Researcher: The target is a DNA-binding protein from Oscillospiraceae, possibly just one domain of it, and the binder is an antibody Fv.

Target sequence: MNSELVRKLREQYPNHIPLDVAAPLLGVSQRQLSKLIAAGREPFSLIGANIGIQQRYVRVYTERLIAYLNGELF

Starting design: VH: EVQLQQPGPVLVKPGPSVKISCKASGFTFTGYTMHWVKQSHGKSLEWIGLVSPRFGFAYYNQQFKGKATLTVDTSSSTAYMDLNSLTSEDSAVYYCTRDDGKKDILDVWGTGTTVTVSS VL: QIVLTQSPALMAASPGEKVTITCSVSSSIESRALHWYQQKSETSPKPWIYGGSKLASGVPVRFSGSGSGTSYSLTISSMEAEDAATYYCQQDKQLPETFGGGTKLEIK

Modelled complex:
Amino acid sequence: MNSELVRKLREQYPNHIPLDVAAPLLGVSQRQLSKLIAAGREPFSLIGANIGIQQRYVRVYTERLIAYLNGELF
Amino acid sequence: EVQLQQPGPVLVKPGPSVKISCKASGFTFTGYTMHWVKQSHGKSLEWIGLVSPRFGFAYYNQQFKGKATLTVDTSSSTAYMDLNSLTSEDSAVYYCTRDDGKKDILDVWGTGTTVTVSS
Amino acid sequence: QIVLTQSPALMAASPGEKVTITCSVSSSIESRALHWYQQKSETSPKPWIYGGSKLASGVPVRFSGSGSGTSYSLTISSMEAEDAATYYCQQDKQLPETFGGGTKLEIK
């Protein structure tokens, strides 16, 4: 992933990236990304989680997404 | 024009594997997720899984995990499905299809590949 | 997983008749997640109605979709011979995505 893009993502989204920003980076639609994370299987269970009441909210963690896109997710 | 081209019918023996291609044309391949669907006996449609051409990751229906492998080759704009350990239960028509991404409907369907596993 | 049950499995209609096909969903979904496909013999499925009610490109206006929650329908206001096909509903609310068993519509 482009180092300039990584710097901008960290500045603008220090903790969480909105789904509409994260989804294009992963080559999926926003709804697809939400469903993939909600399904609870890797790799998407490592980069995000359902965090809302009644599982209505999906969150993507900035550093985990960056690590995944760089082939470094642990 | 937007197309997904699949091979014609294949007749295979039980045991080995078959790899089905899905050649995309008329759109930016890396902009859409590709899905695969099994149709048994001209009736039941079963979702096999999806693949993202941008990263090549795949997500499988649990019923097909271990049976199907979904891959892409972005240089040729082609998605692939590999079916292993073939049995007569794998005899079906297999479609690749494109997720619209905005409307979320599967908007472009491949020509379909009939797989017949002989005894 | 979310189960879709279509009714009837098979029906016939004369030209000009109103046709209604139903799709019952095992748990409530938003209409955005409910789609319909038309499949004619020996051909691939075609997108027909998306988001519960919106017509795909090229679909005649005699078709409509409606419903919410656990109950959805596809309606043809006046049956034409070219409408004979199998219709499938599909949900994309949850993975795995699932399809109804289909409704085969024949012309009398």
């Amino acid at each position: 992933m482009n180092s300039e893009l990584v710097r901008k993502l960290r500045e603008q989204y220090p903790n969480h990236i909105p789904l509409d920003v994260a989804a294009p980076l992963l080559g999926v639609s926003q709804r697809q990304l939400s469903k993939l994370i909600a399904a609870g299987r890797e790799p998407f269970s490592l980069i995000g989680a359902n965090i809302g009441i009644q599982q209505r909210y999906v969150r993507v963690y900035t550093e985990r997404l960056i690590a995944y896109l760089n082939g470094e997710l642990f | 024009e937007v197309q997904l081209q699949q091979p014609g019918p294949v007749l295979v023996k039980p045991g080995p594997s078959v790899k089905i291609s899905c050649k995309a044309s008329g759109f930016t391949f890396t902009g859409y997720t590709m899905h695969w669907v099994k149709q048994s006996h001209g009736k039941s449609l079963e979702w096999i899984g999806l693949v993202s051409p941008r990263f090549g990751f795949a997500y499988y229906n649990q019923q097909f995990k271990g049976k199907a492998t979904l891959t892409v080759d972005t240089s040729s704009s082609t998605a692939y499905m590999d079916l292993n350990s073939l049995t007569s239960e794998d005899s079906a028509v297999y479609y690749c299809t494109r997720d619209d991404g905005k409307k979320d409907i599967l908007d472009v369907w491949g020509t379909g590949t009939t797989v017949t596993v002989s005894s | 997983q979310i189960v879709l049950t279509q009714s009837p499995a098979l029906m016939a209609a004369s030209p000009g008749e109103k046709v209604t096909i139903t799709c019952s969903v095992s748990s409530s979904i938003e209409s955005r997640a409910l789609h319909w496909y038309q499949q004619k013999s020996e051909t691939s499925p075609k997108p027909w109605i998306y988001g519960g009610s919106k017509l795909a490109s090229g679909v005649p206006v005699r078709f409509s979709g409606s419903g919410s929650g656990t109950s959805y329908s596809l309606t043809i206001s006046s049956m034409e011979a070219e409408d004979a096909a199998t219709y499938y509903c599909q949900q994309d609310k949850q993975l795995p995505e699932t399809f109804g068993g289909g409704t085969k519509l024949e012309i009398k």

Which site does the antibody cover?

Modeller: A surface of helices and connecting loops, with hydrophobic target residues such as L26, V28, L36 and F44 beside polar Q32 and positively charged R31, K35 and R41. I mark heavy-chain residues HC and light-chain residues LC, numbering each chain sequentially; residues without a chain label are the target's. All structures and changes in binding here are computed, and none is measured.

Researcher: What does HC F55V, in CDR-H2, do?

Modeller: Predicted affinity is much higher, and this candidate becomes the current lead. The phenylalanine lies against L26 and L69. Valine keeps only L26, while neighbouring HC F57 gains contact with P43. A smaller hydrophobic side chain may let the loop settle better.

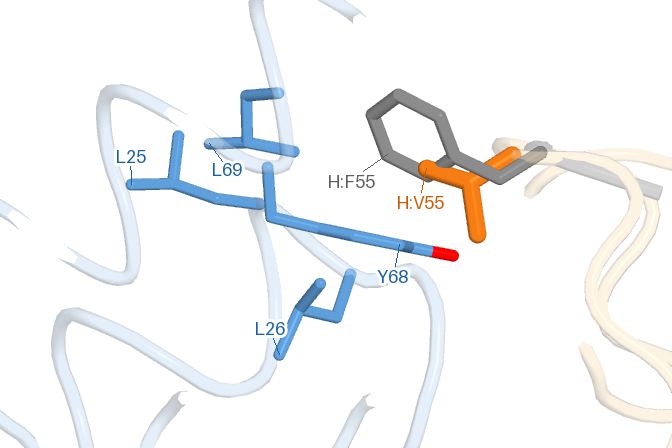
HC F55V near target L25, L26, Y68 and L69, with the old side chain gray, the new one orange and target residues blue. Here and below, any dashes link polar atoms that lie close in one sampled model; only those that persist from model to model count as bonds in the text.

Researcher: And HC G101N, in CDR-H3?

Modeller: Predicted binding is essentially unchanged, so the current lead stays. Glycine grazes S29, and asparagine only brushes V28 and S29. HC T33 trades its packing against V28 for a hydrogen bond to the G27 backbone, apparently an even exchange.

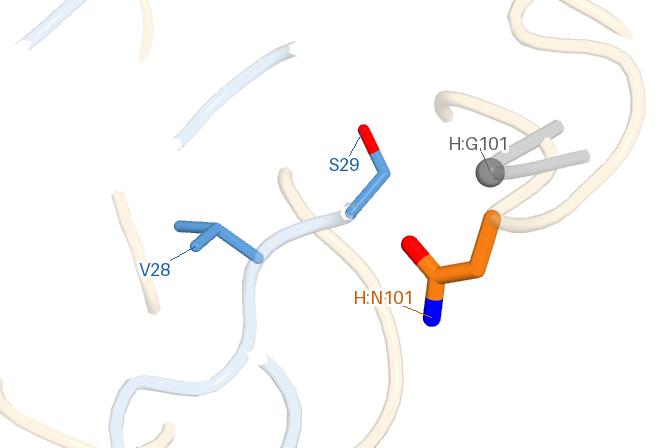
HC G101N beside target V28 and S29.

Researcher: What about LC K93L, in CDR-L3?

Modeller: It is predicted to be harmless, but no real help, and is not kept. Lysine sits at the fringe of R31, K35 and Q55. With leucine, the binder's backbone hydrogen-bonds to Q55, while HC T33 loses V28. This peripheral lysine seems to matter little.

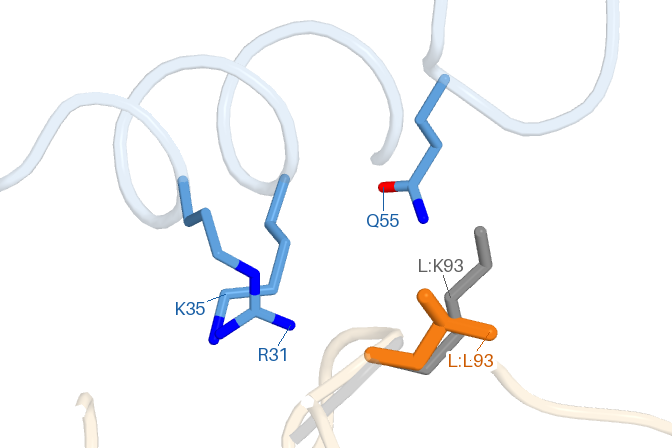
LC K93L with target R31, K35 and Q55.

Researcher: How does HC D104Q, in CDR-H3, fare?

Modeller: The modelled interface deteriorates sharply. Aspartate rests against R31 and forms a salt bridge with it. Glutamine retains the packing and hydrogen-bonds to S29, but it is neutral, so the salt bridge disappears. That suggests the negative charge is what counts here.

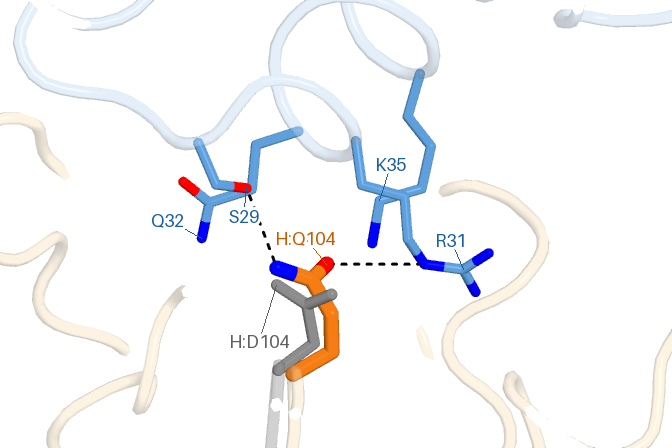
HC D104Q among target S29, R31, Q32 and K35.

Researcher: What happens with HC Y59R, in CDR-H2?

Modeller: This is expected to be a far weaker binder. Tyrosine lies across L36, A39 and R41. Arginine loses A39 and brings a positive charge close to R41, which also loses its hydrogen bonds to HC Q62 and the HC Y60 backbone. Both repulsion and the missing ring could contribute.

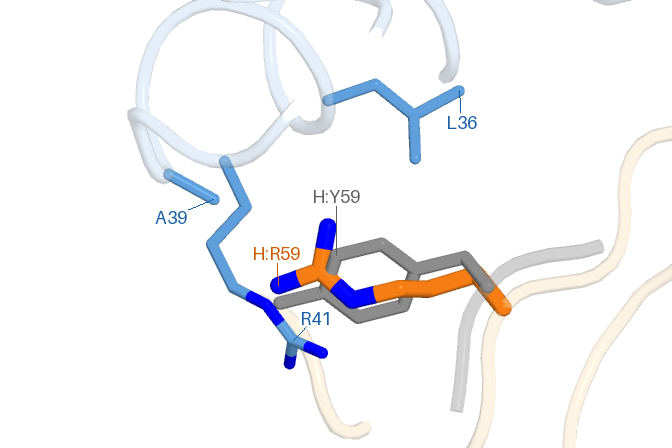
HC Y59R with target L36, A39 and R41.

Researcher: And LC A33D, in CDR-L1?

Modeller: Predicted affinity hardly moves, and the current lead stands. Alanine only skims R31, whereas aspartate forms a salt bridge with it. R31 already has HC D104 and LC D92 as partners, so another acid may add little.

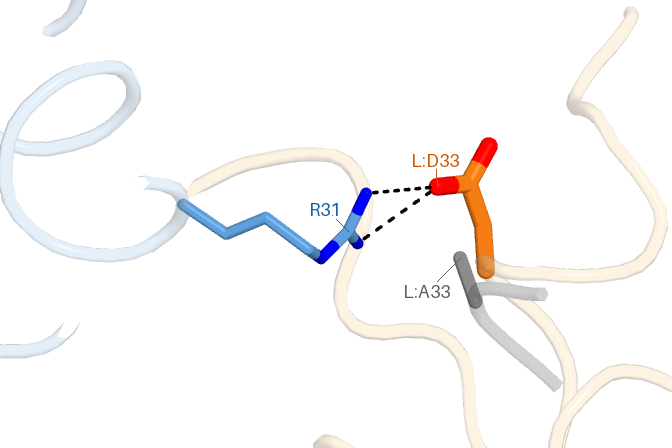
LC A33D next to target R31.

Researcher: What does HC Y59E give?

Modeller: It is predicted to weaken binding greatly. Glutamate makes a salt bridge with R41 and still touches L36, but gives up the tyrosine's packing against A39 and R41. Since both charges fare badly here, the broad aromatic surface is probably what this patch favors.

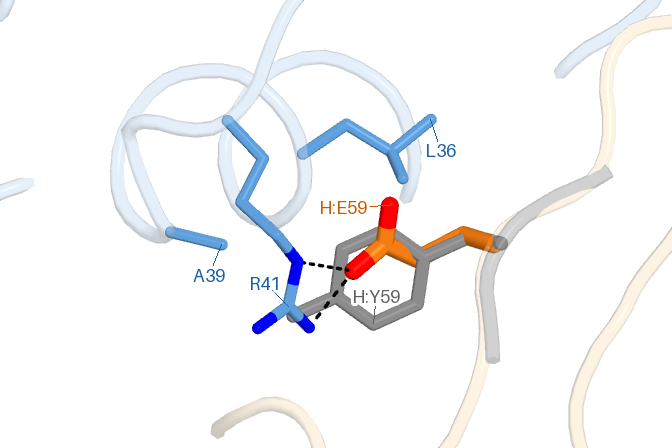
HC Y59E with target L36, A39 and R41.

Researcher: What about HC F57G, in CDR-H2?

Modeller: The mutation is predicted to be very harmful. Phenylalanine sits against P43 and F44, and the glycine candidate has no reliable modelled arrangement, so its contacts are unknown. Glycine removes that hydrophobic surface and may also loosen the loop.

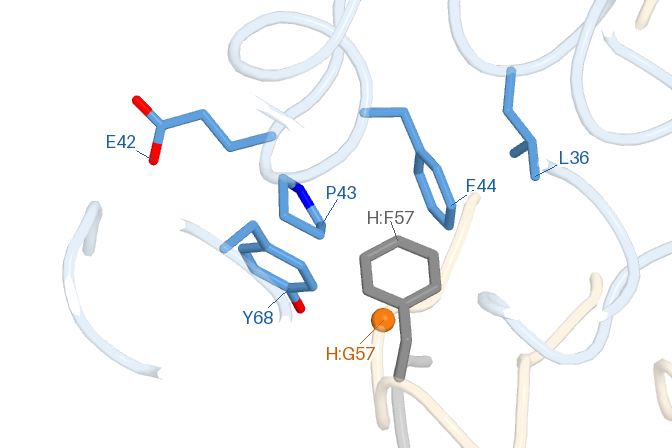
HC F57G with target L36, E42, P43, F44 and Y68.

Researcher: How about HC R54W + HC F57K + LC L95V?

Modeller: Predicted affinity is far lower. In the current lead, HC R54 of CDR-H2 lies on G27 and hydrogen-bonds to the backbone of P24 and L25. HC F57 covers P43 and F44, and LC L95 of CDR-L3 meets K35 and L36. The candidate cannot be placed with confidence, and no one mutation can be blamed.

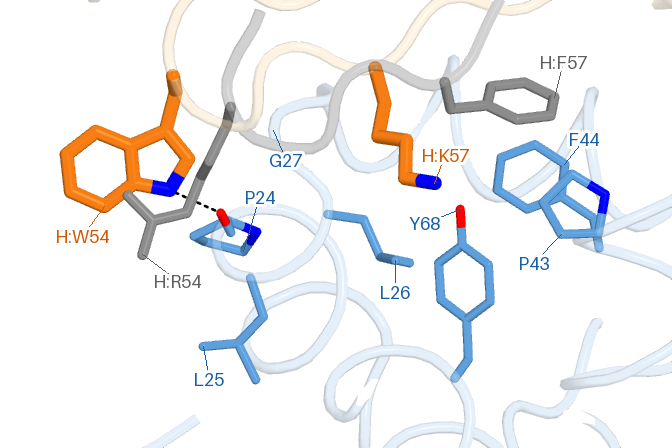
HC R54W + HC F57K with target P24, L25, L26, G27, P43 and F44.

Researcher: And HC F57D on its own?

Modeller: Again the modelled interface deteriorates severely, leaving no trustworthy binding geometry. A small charged group replaces the ring that touches P43 and F44, and is plausibly a poor match for those nonpolar residues.

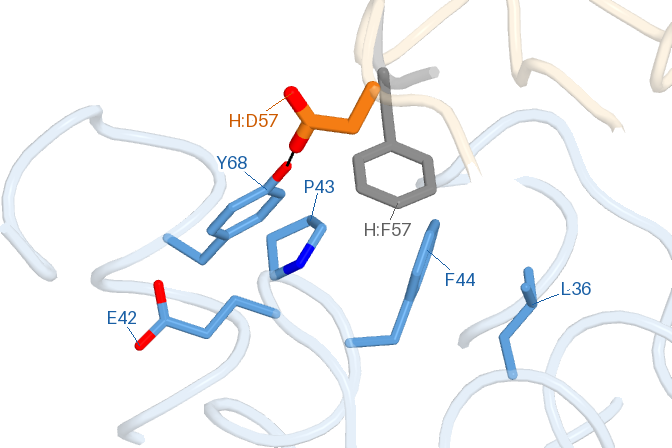
HC F57D with target L36, E42, P43, F44 and Y68.

Researcher: What does HC S52V, in CDR-H2, change?

Modeller: Expected binding is about level, so it is not carried forward. Serine hydrogen-bonds to the L26 backbone; valine packs against V28 instead. HC V55 shifts from L26 to Y68, HC R54 loses its bond to P24, and HC Y59 loses L36. Gains and losses seem to cancel.

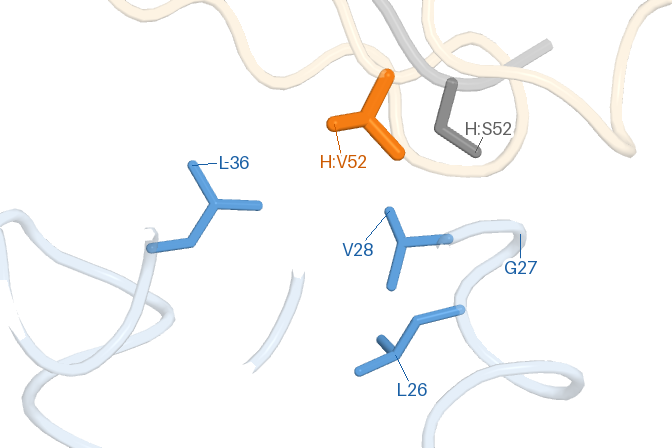
HC S52V near target L26, G27, V28 and L36.

Researcher: And LC K93R?

Modeller: It is predicted to be neutral, leaving the current lead in place. Arginine keeps the charge and, like lysine, makes only glancing contact with R31 and K35. Together with the leucine result, this suggests a tolerant position.

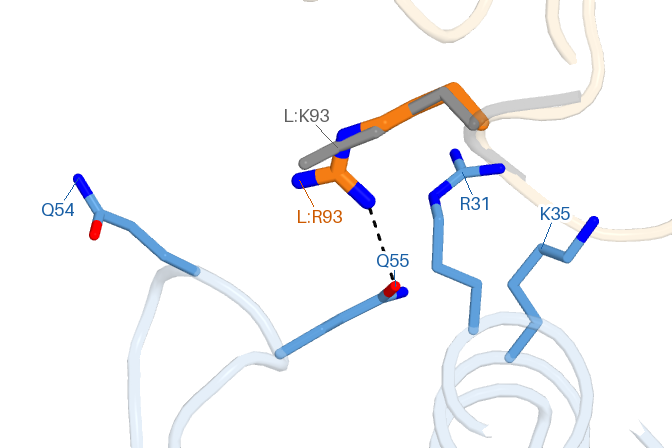
LC K93R with target R31, K35, Q54 and Q55.

Researcher: What about HC T33N + HC R54S + HC D99H?

Modeller: The combination is predicted to weaken binding drastically. In the current lead, HC T33 of CDR-H1 packs against V28 and Q32, and both it and HC D99 of CDR-H3 hydrogen-bond to Q32. HC R54 holds the backbone of P24 and L25. The candidate's placement is too uncertain to show which of these survive, and the mutations' effects cannot be separated.

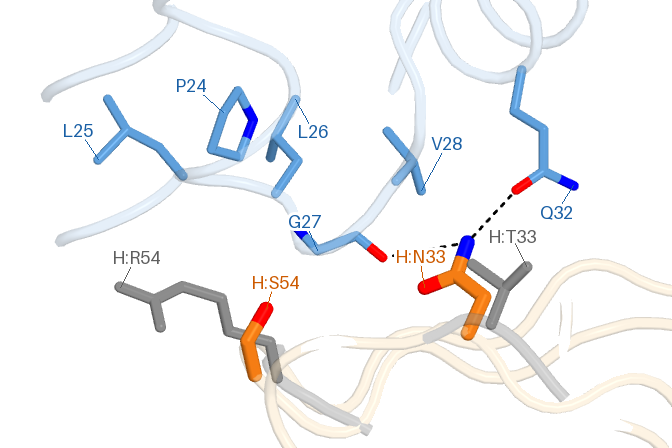
HC R54S + HC T33N with target P24, L25, G27, V28 and Q32.

Researcher: How does HC F57M + HC Y59R + LC D92M come out?

Modeller: A much weaker binder is expected, with no dependable structure for the complex. It replaces both aromatic rings that cover the patch from L36 to F44, along with the CDR-L3 aspartate that pairs with R31. HC Y59R alone is already predicted to be very harmful, so this says little about either methionine.

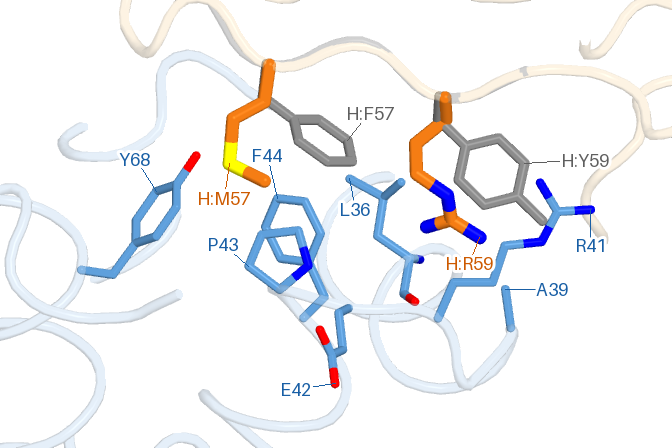
HC Y59R + HC F57M, laid onto the earlier design's pose, with target L36, A39, R41, P43 and F44.

Researcher: And HC S52I + LC R32E + LC E97D?

Modeller: The modelled interface improves, and this becomes the current lead. HC I52 exchanges serine's bond to the L26 backbone for packing against V28 and F44. In CDR-L1, LC R32 crowds the like-charged R31, whereas LC E32 makes a backbone hydrogen bond with it. LC D97, in CDR-L3, preserves the salt bridge to K35. Elsewhere, HC V55 moves from L26 to Y68, and hydrogen bonds to P24 and R41 are lost. Better hydrophobic filling and relieved repulsion are both plausible, but neither is isolated.

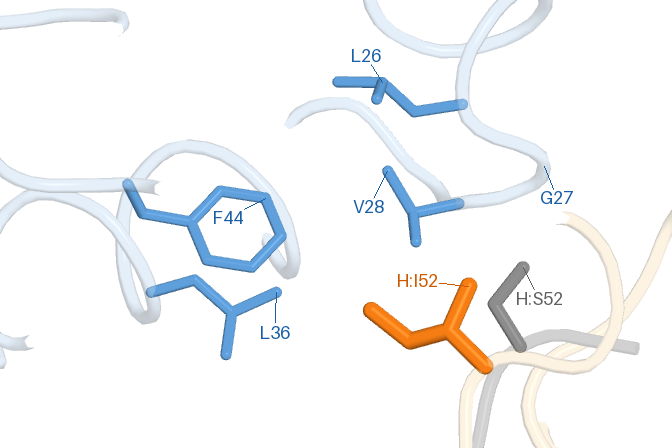
HC S52I among target L26, G27, V28, L36 and F44.

Researcher: What does HC G101N do in this background?

Modeller: Here it is predicted to strengthen binding, and it joins the current lead. Where glycine only grazes S29, asparagine now packs against V28 and hydrogen-bonds to the S29 backbone. HC T33 gains hydrogen bonds to the G27 backbone, and HC R54 to that of L69. The same mutation is neutral in the earlier background, so the intervening changes probably position it better.

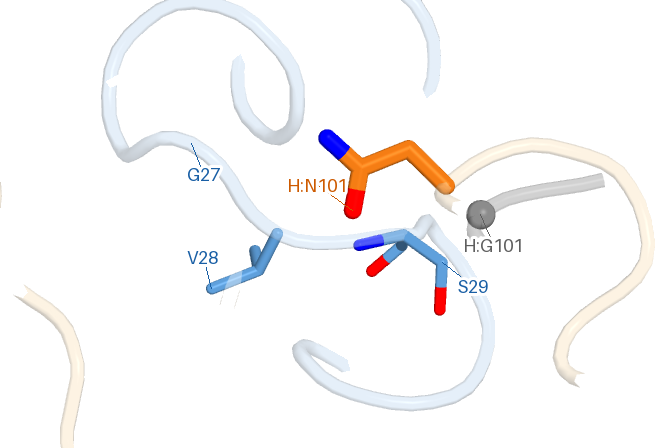
HC G101N with target G27, V28 and S29.

Researcher: What about HC F57P + HC D99N + LC Q94E?

Modeller: Predicted affinity is higher, making this the current lead. HC F57 touches L36, P43 and F44, while proline keeps only P43. HC position 99 stays at the edge of Q32, and LC position 94, in CDR-L3, at the edge of K35. HC T33 regains V28 and Q32, including the Q32 hydrogen bond, as the new bonds to G27 and L69 disappear. These contacts don't clearly explain the gain, which belongs to the set. Unlike glycine or aspartate, proline is both nonpolar and rigid, which may be why it is tolerated in this background.

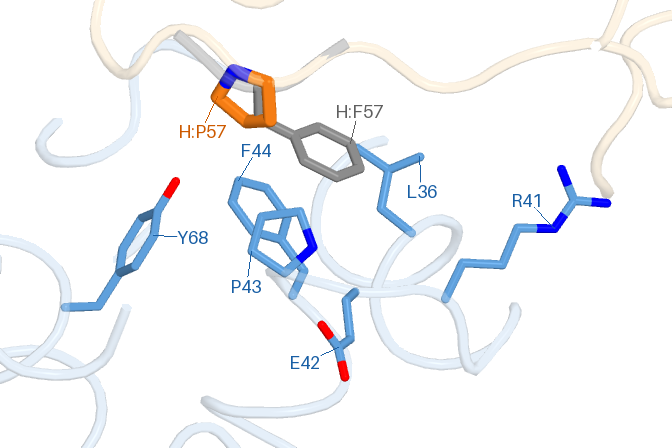
HC F57P with target L36, R41, E42, P43, F44 and Y68.

Researcher: Which design is best overall?

Modeller: That one, with a confidently modelled interface and much higher predicted affinity than the start. It carries HC S52I + HC F55V + HC F57P + HC D99N + HC G101N + LC R32E + LC Q94E + LC E97D.

Final design: VH: EVQLQQPGPVLVKPGPSVKISCKASGFTFTGYTMHWVKQSHGKSLEWIGLVIPRVGPAYYNQQFKGKATLTVDTSSSTAYMDLNSLTSEDSAVYYCTRNDNKKDILDVWGTGTTVTVSS VL: QIVLTQSPALMAASPGEKVTITCSVSSSIESEALHWYQQKSETSPKPWIYGGSKLASGVPVRFSGSGSGTSYSLTISSMEAEDAATYYCQQDKELPDTFGGGTKLEIK

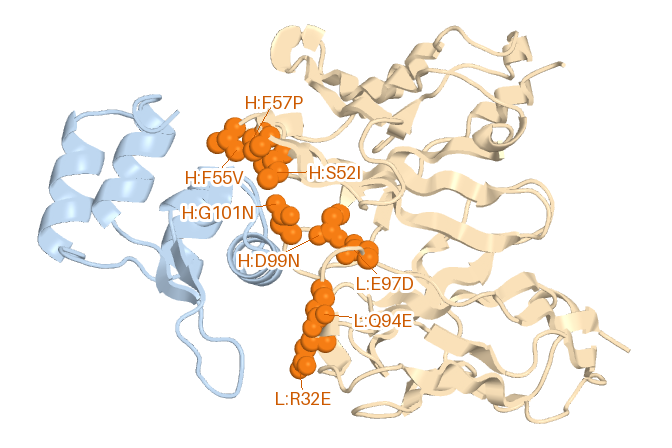
The whole final complex, with the target pale blue, the binder pale orange and side chains that differ from the start as orange spheres.

Researcher: So what does this target want from a binder?

Modeller: The predictions favor a hydrophobic CDR-H2 over the patch formed by L26, V28, L36, P43 and F44. That means a compact valine at HC 55, tyrosine at HC 59 and a nonpolar ring at HC 57, with proline there and isoleucine at HC 52 supported only in combinations. LC L95 adds packing against K35, L36 and A39.

Beside that patch, they favor acids facing the target's positive charges, most clearly HC D104 at R31. LC D92 also pairs with R31, and LC D97 with K35. Small polar side chains complete the modelled interface: HC T33 at Q32 and, in the right background, HC N101 at the S29 backbone.

They argue against neutralizing HC D104, putting a charge at HC 59, or using glycine or aspartate at HC 57. Changes at LC 93 or an extra acid at LC 33 offer little predicted gain, and a new salt bridge is not expected to make up for lost aromatic packing at HC 59.